# Design review: a minibinder against a Burkholderiaceae antirestriction protein

The starting design was a 92-residue helical minibinder that sat against an antirestriction protein from Burkholderiaceae through its first and third helices.

Starting design: DQRVLLRVQFQAQILLDRSKISMAEAPLEELEGMRQELRGQVREVVEQAKRENPEMRDALNALLPELLGDVDKLVDKYIAHKRAARARAAGQ

Target: MQGESFLYDWASRLSPEYTRGYWHFFNLSNGGFYAAPEMKGPVEVVYPLNYYDGKMGVEAFGIVVTLYALCHMAEIYGDDRYIARYHALRAFALQHPEQAEIFRAID

Computed backbone of the complex, before any changes:
Amino acid sequence: MQGESFLYDWASRLSPEYTRGYWHFFNLSNGGFYAAPEMKGPVEVVYPLNYYDGKMGVEAFGIVVTLYALCHMAEIYGDDRYIARYHALRAFALQHPEQAEIFRAID
Amino acid sequence: DQRVLLRVQFQAQILLDRSKISMAEAPLEELEGMRQELRGQVREVVEQAKRENPEMRDALNALLPELLGDVDKLVDKYIAHKRAARARAAGQ
């Protein structure tokens, strides 16, 4: 499925520790979702375009990967549903215990 | 109605993300010009949205300063990092 390919590609780009495996999907009460890989944390995350090099839990890593994937798919497909889910997940991320690391990685 | 604001916010985010590649490659001296160009692009996105959605004019006008603030934060970050990199190179 194309959506899953975006998750795997972004996870590989963002973390040298990521290896292929199973992903778990989580629906949010605000209509958003995120996926997280089955791996052990903390996860090293590096994104030079945001000057980010740090570590975060697997759940936070999944949120970051999903935000990048949704943004990428929304741009390619021009579908308001991806845009809506991007903003919903971003709103959820603001309440996350690791919000500081998440936003340093995506901004 | 809320979809309009979300689309404009998303369009601005895409402009910012695309600019990161250019700013990473540009010399420090070009970044202020790139700031002004990016701010102009964000303004045009908002103006186009206002033309297409006149009923959203006040909300779109209120959104614009936030988007321009995001541009300025991004460019300021690139300026700071390029200044630091130049200082390190000069000290070596």

Every structure and binding outcome described here came from computational prediction, and none was measured.

Helix 1 of the binder lay across a helical surface of the target. Binder Leu6 rested on target His87, and binder Phe10 sat among target Cys71, Ala74, Ile83 and Tyr86. Binder Arg7 and Arg18 formed salt bridges with target Asp80 and Glu75 respectively, and binder Ile14 also leaned on Glu75. Farther along, binder Lys20 met target Leu49 and Asn50.

From helix 3, binder Lys77, Tyr78 and His81 gathered around target Tyr51, a loop residue. Lys77 also hydrogen-bonded to the target backbone at Asn50 and Asp107, and Tyr78 did so at Leu49. Each design was made from the template, meaning the best design up to that point, and compared with it.

## The salt bridges and backbone hydrogen bonds

With I14K and K77I in place, predicted binding fell sharply. No reliable bound arrangement emerged, so the new contacts could not be assessed. Isoleucine at binder position 77 had no side-chain donor for the target backbone at Asn50 and Asp107, while lysine at 14 put a charge where isoleucine had packed against target Glu75. Either swap could have contributed, and neither was kept.

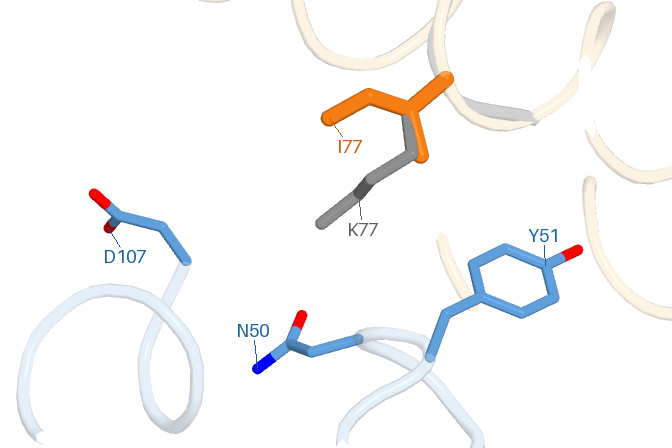
K77I laid onto the template's pose, with the old side chain in gray, the new one in orange, and target Asn50, Tyr51 and Asp107 in blue. Dashes in these pictures mark polar contacts in a single prediction; the text counts only contacts that most of the models share.

For the R7H variant, predicted binding to the target deteriorated severely. Binder Arg7 had paired with target Asp80, whereas the histidine design could not be placed with confidence. Histidine is shorter than arginine and mostly uncharged at neutral pH, so loss of the salt bridge was a plausible cause. The template kept Arg7.

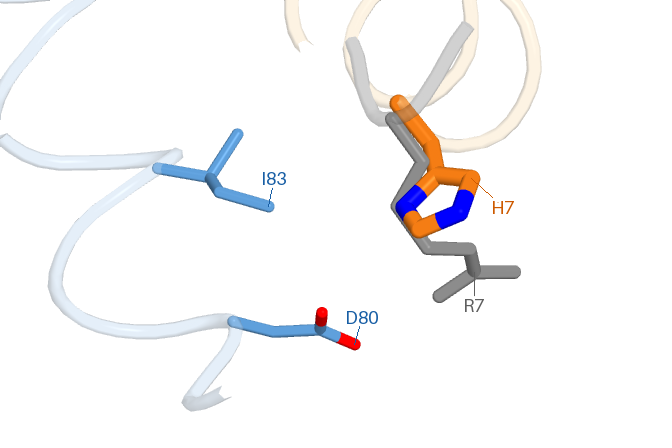
R7H with target Asp80 and Ile83.

As far as binding the target went, Y78H was predicted to be detrimental. Binder His78 still lay against target Tyr51, but the tyrosine's hydrogen bond to the backbone of target Leu49 disappeared. The smaller ring presumably could not reach as far as the tyrosine hydroxyl. New packing between binder Ile21 and Leu49 did not make up the difference, and the swap was dropped.

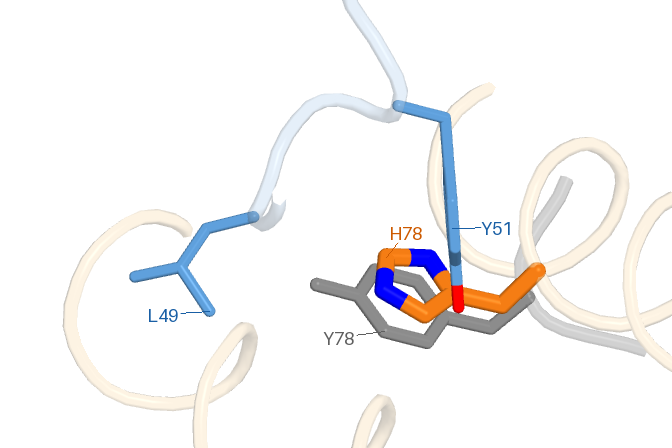
Y78H with target Leu49 and Tyr51.

Judged against the template, R18V conferred essentially no change in computed binding. The salt bridge to target Glu75 gave way to valine packing against the same residue. Elsewhere, binder Arg7, Gln9 and Phe10 gained contact with target Ile83, His87 and Tyr82 respectively, while binder Lys20 let go of target Leu49 and Asn50, and binder Lys77 came off target Tyr51. These gains and losses may have offset each other. The template stayed as it was.

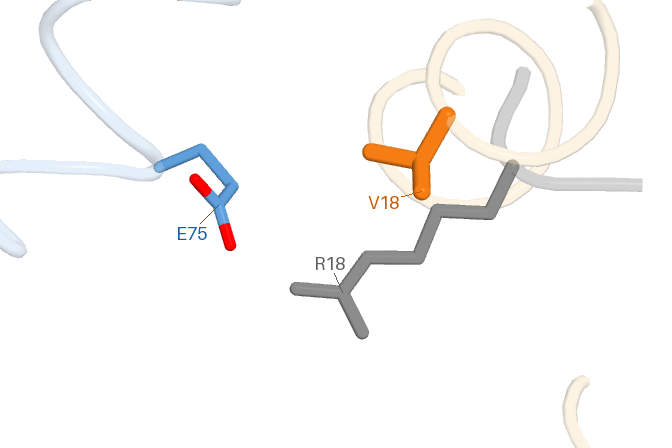
R18V beside target Glu75.

## The hydrophobic patch at Ile83 and the surface at Leu49 and Tyr51

In the design combining F10I and H81V, predicted recognition of the target was far poorer than in the template. It gave no dependable model of the complex. Binder Phe10 had covered target Cys71, Ala74, Ile83 and Tyr86, and binder His81 had met target Tyr51. Both rings became shorter, beta-branched side chains that may have fitted these surfaces poorly, but their effects could not be separated. Both swaps were discarded.

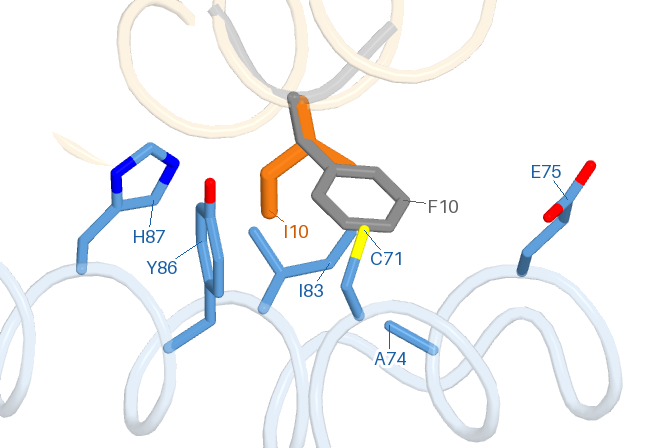
F10I laid onto the template's pose, among target Cys71, Ala74, Glu75, Ile83, Tyr86 and His87.

Relative to the template, A24V was predicted to bind better. Binder Ala24 had only grazed target Leu49, and valine packed against it. The added methyl groups probably closed a gap between nonpolar side chains, shielding more of the leucine from water. This design became the template, and Val24 was carried forward.

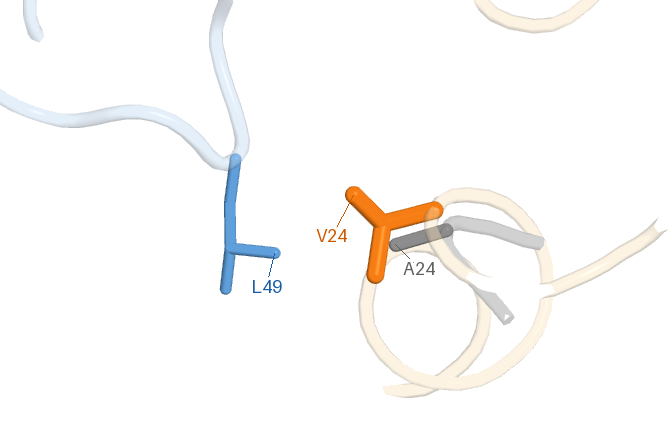
A24V beside target Leu49.

With H81S in place, modelled binding dropped steeply. Binder Ser81 still touched target Tyr51, as the histidine had, so the contacts alone did not explain the loss. One possibility was that a small hydroxyl side chain offered the tyrosine much less surface than a flat ring. His81 was retained.

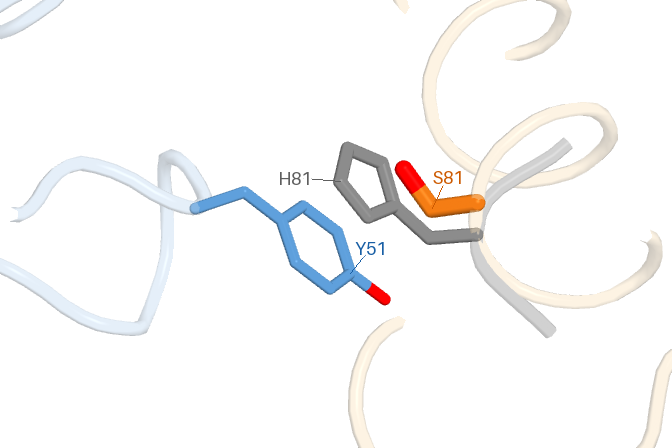
H81S beside target Tyr51.

## The contact at His87 and the backbone near Asn50

For the L6G variant, predicted binding persisted largely unchanged. Glycine gave up the leucine's packing against target His87 but preserved the hydrogen bond from the binder backbone to that residue. This suggested that the side chain at position 6 contributed little. With no gain to show, the swap was not adopted.

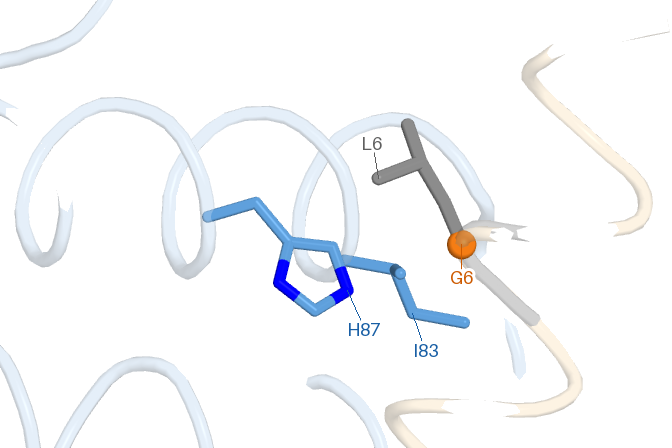
L6G with target Ile83 and His87.

For binding the target, K77L together with Y78D was computed to be strongly detrimental. The binder found no convincing position on the target. Neither new side chain could donate the hydrogen bonds that binder Lys77 had made to the backbone of target Asn50 and Asp107, or that binder Tyr78 had made to that of target Leu49. Aspartate also lacked a ring to set against target Tyr51. Any of these losses could have mattered, and the pair was rejected.

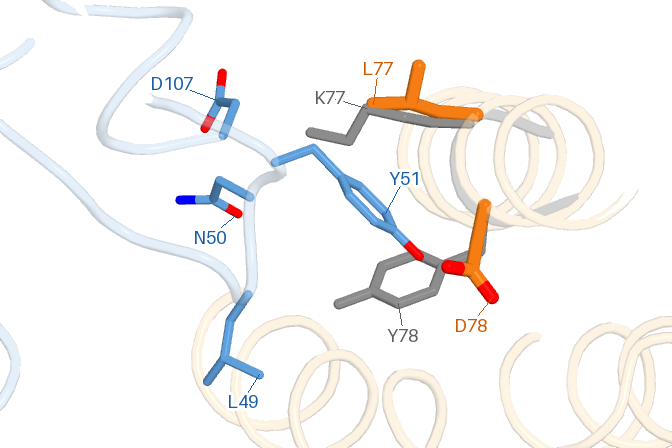
K77L and Y78D laid onto the template's pose, with target Leu49, Asn50, Tyr51 and Asp107.

Compared with the template, K77S alone conferred greatly diminished predicted binding. Binder Lys77 had reached the target backbone at Asn50 and Asp107, whereas serine merely brushed target Tyr51. This design isolated position 77 and suggested that polarity was not enough. The site seemed to need a long side chain delivering a charged donor to backbone oxygens. Lys77 stayed.

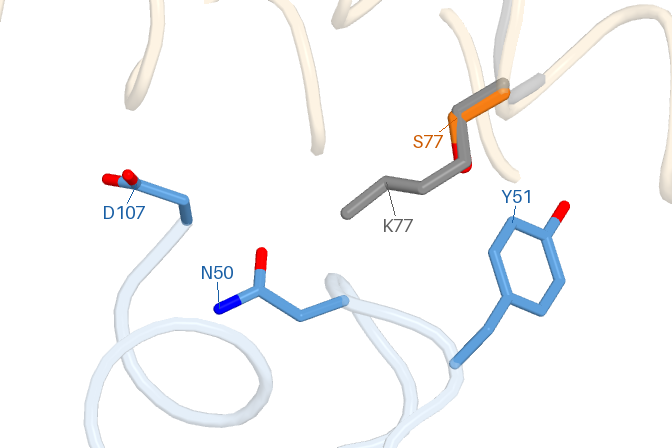
K77S with target Asn50, Tyr51 and Asp107.

## Packing along the binder's first and third helices

In the F10P variant, modelled recognition of the target was much poorer than in the template. No trustworthy complex was obtained. In this template, binder Phe10 touched target Glu75 as well as Cys71, Ala74, Ile83 and Tyr86. Proline removed that broad aromatic surface and, having no backbone amide hydrogen, may also have distorted helix 1. The swap was set aside.

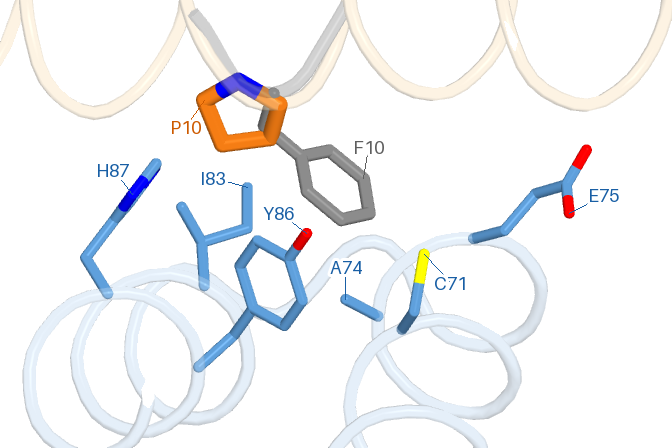
F10P laid onto the template's pose, among target Cys71, Ala74, Glu75, Ile83, Tyr86 and His87.

Relative to the template, the design with K77S and H81V was expected to bind far worse. Its placement was too uncertain to interpret. It lacked both the lysine that had bonded to target Asn50 and Asp107 and the histidine that had rested on target Tyr51. Because K77S had already caused a large predicted loss alone, the result said little about valine at 81. Neither swap went forward.

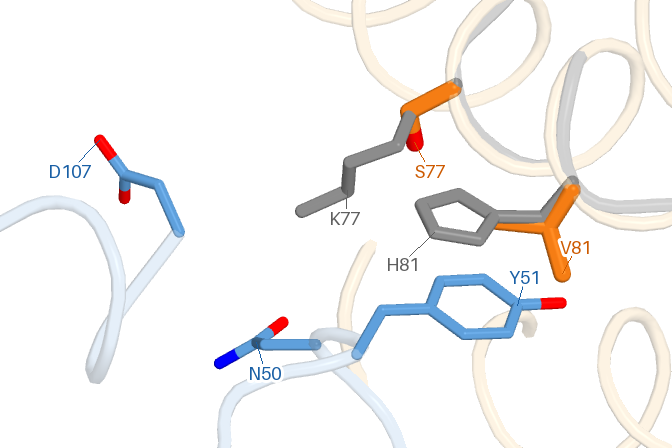
K77S and H81V laid onto the template's pose, with target Asn50, Tyr51 and Asp107.

With L6Q in place, computed binding stayed about level. Like leucine, binder Gln6 lay against target His87 and hydrogen-bonded to it through the binder backbone. Leucine, glycine and glutamine had thus fared alike, as would be expected of a contact that depended little on the side chain. The template kept Leu6.

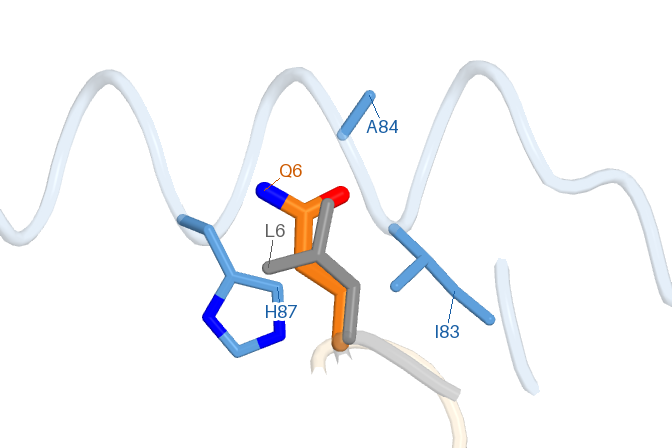
L6Q with target Ile83, Ala84 and His87.

For the I14L variant, binding was predicted to remain much the same. Leucine took over the isoleucine's packing against target Glu75, while binder Phe10 lost its own contact with that residue. Either aliphatic shape apparently served, perhaps by lying along the nonpolar stem of the glutamate. Ile14 was left in place.

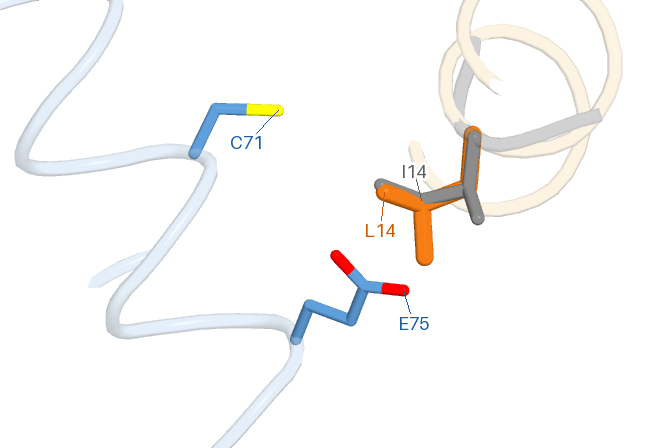
I14L with target Cys71 and Glu75.

## The surface from Asp80 to the target's terminal Asp107

As far as predicted binding went, R3M combined with Q13R was beneficial. Binder Arg3 had made no lasting contact, whereas Met3 packed against target Asp80 and Ile83. Binder Gln13 had only skimmed target Tyr86 and Arg90, whereas Arg13 formed a salt bridge with target Asp107, at the price of lying near the positive charge of Arg90. Binder Lys20 also gained a hydrogen bond to the Asp107 backbone.

The new contacts appeared to outweigh any repulsion, although neither swap was tested alone and neither could take the credit. Both joined Val24 in the new template.

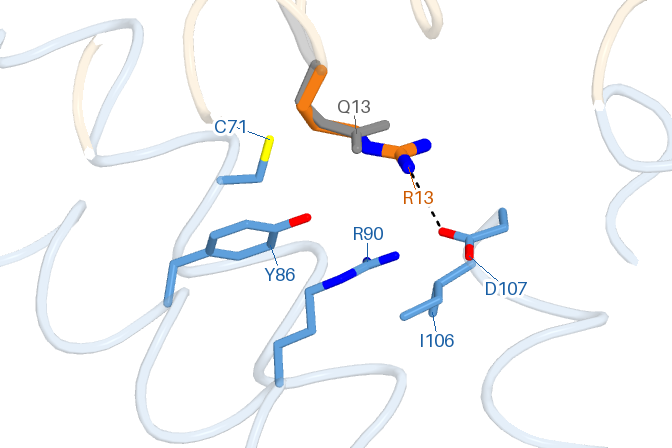
Q13R with target Cys71, Tyr86, Arg90, Ile106 and Asp107.

Judged against that template, L74A conferred no appreciable change in predicted binding. Binder Leu74 had made only glancing contact with target Asp107, and alanine had no steady partner. Meanwhile, binder Ile21 gained packing against target Leu49 and binder Lys20 lost it. Position 74 appeared peripheral, and the swap was not kept.

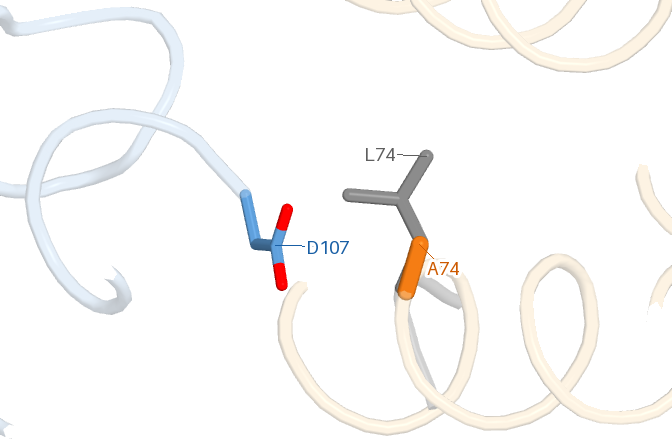
L74A near target Asp107.

In the F10M variant, computed recognition of the target was improved over the template. Binder Met10 held the phenylalanine's contacts with target Cys71, Ala74, Ile83 and Tyr86, though not with Glu75. Binder Arg13 and Lys20 both gained hydrogen bonds to the backbone of target Ile106, while Lys20 left target Leu49 and the Asp107 backbone.

Methionine is long, flexible and comfortable in a helix, unlike proline or the beta-branched isoleucine. It may have covered the hydrophobic patch while letting helix 1 settle more favorably. The swap was kept.

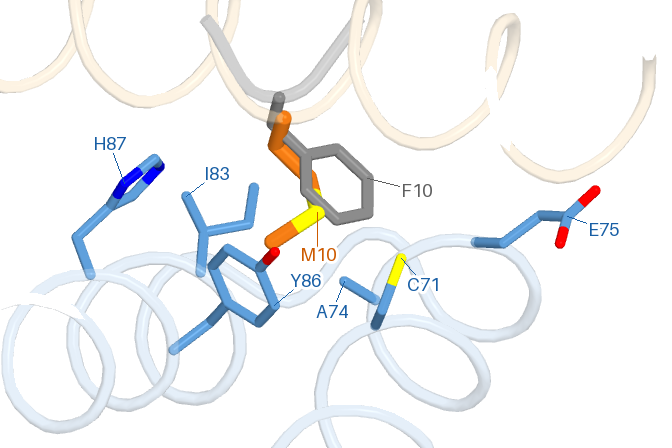
F10M among target Cys71, Ala74, Glu75, Ile83, Tyr86 and His87.

## The interface as a whole

The best design carried R3M, F10M, Q13R and A24V. It was predicted to bind far better than the starting design, and its interface was modelled with confidence.

Final design: DQMVLLRVQMQARILLDRSKISMVEAPLEELEGMRQELRGQVREVVEQAKRENPEMRDALNALLPELLGDVDKLVDKYIAHKRAARARAAGQ

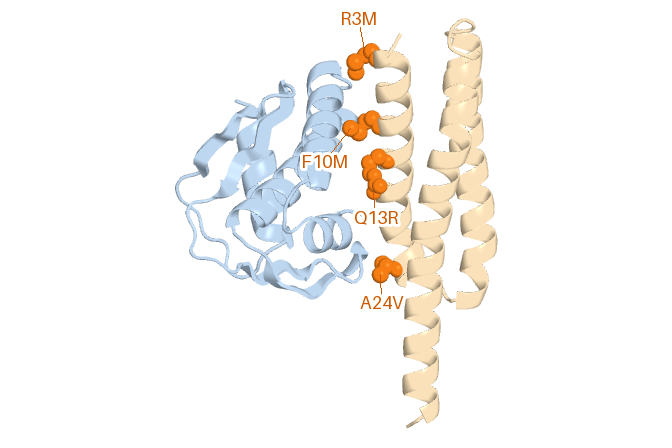
The final complex, with the target in pale blue, the binder in pale orange, and the side chains changed by R3M, F10M, Q13R and A24V as orange spheres.

On binder helix 1, the predictions favored a sizeable hydrophobic side chain at position 10 for the patch formed by target Cys71, Ala74, Ile83 and Tyr86, with methionine ahead of phenylalanine. They also favored a long, positive arginine at 7 for target Asp80, and valine over alanine at 24 for target Leu49. Binder Met3 and Arg13 were favored as a pair, adding packing near target Ile83 and a salt bridge to target Asp107.

On binder helix 3, the predictions favored the original residues: Lys77 as a long donor to the target backbone, Tyr78 as a ring against target Tyr51 with a hydroxyl reaching the Leu49 backbone, and His81 as another ring against Tyr51. Binder positions 6, 14, 18 and 74 tolerated the single swaps tried and looked like the safest places to vary. The predictions argued against proline at 10, histidine at 7 or 78, and shortening the side chain at 77 or 81.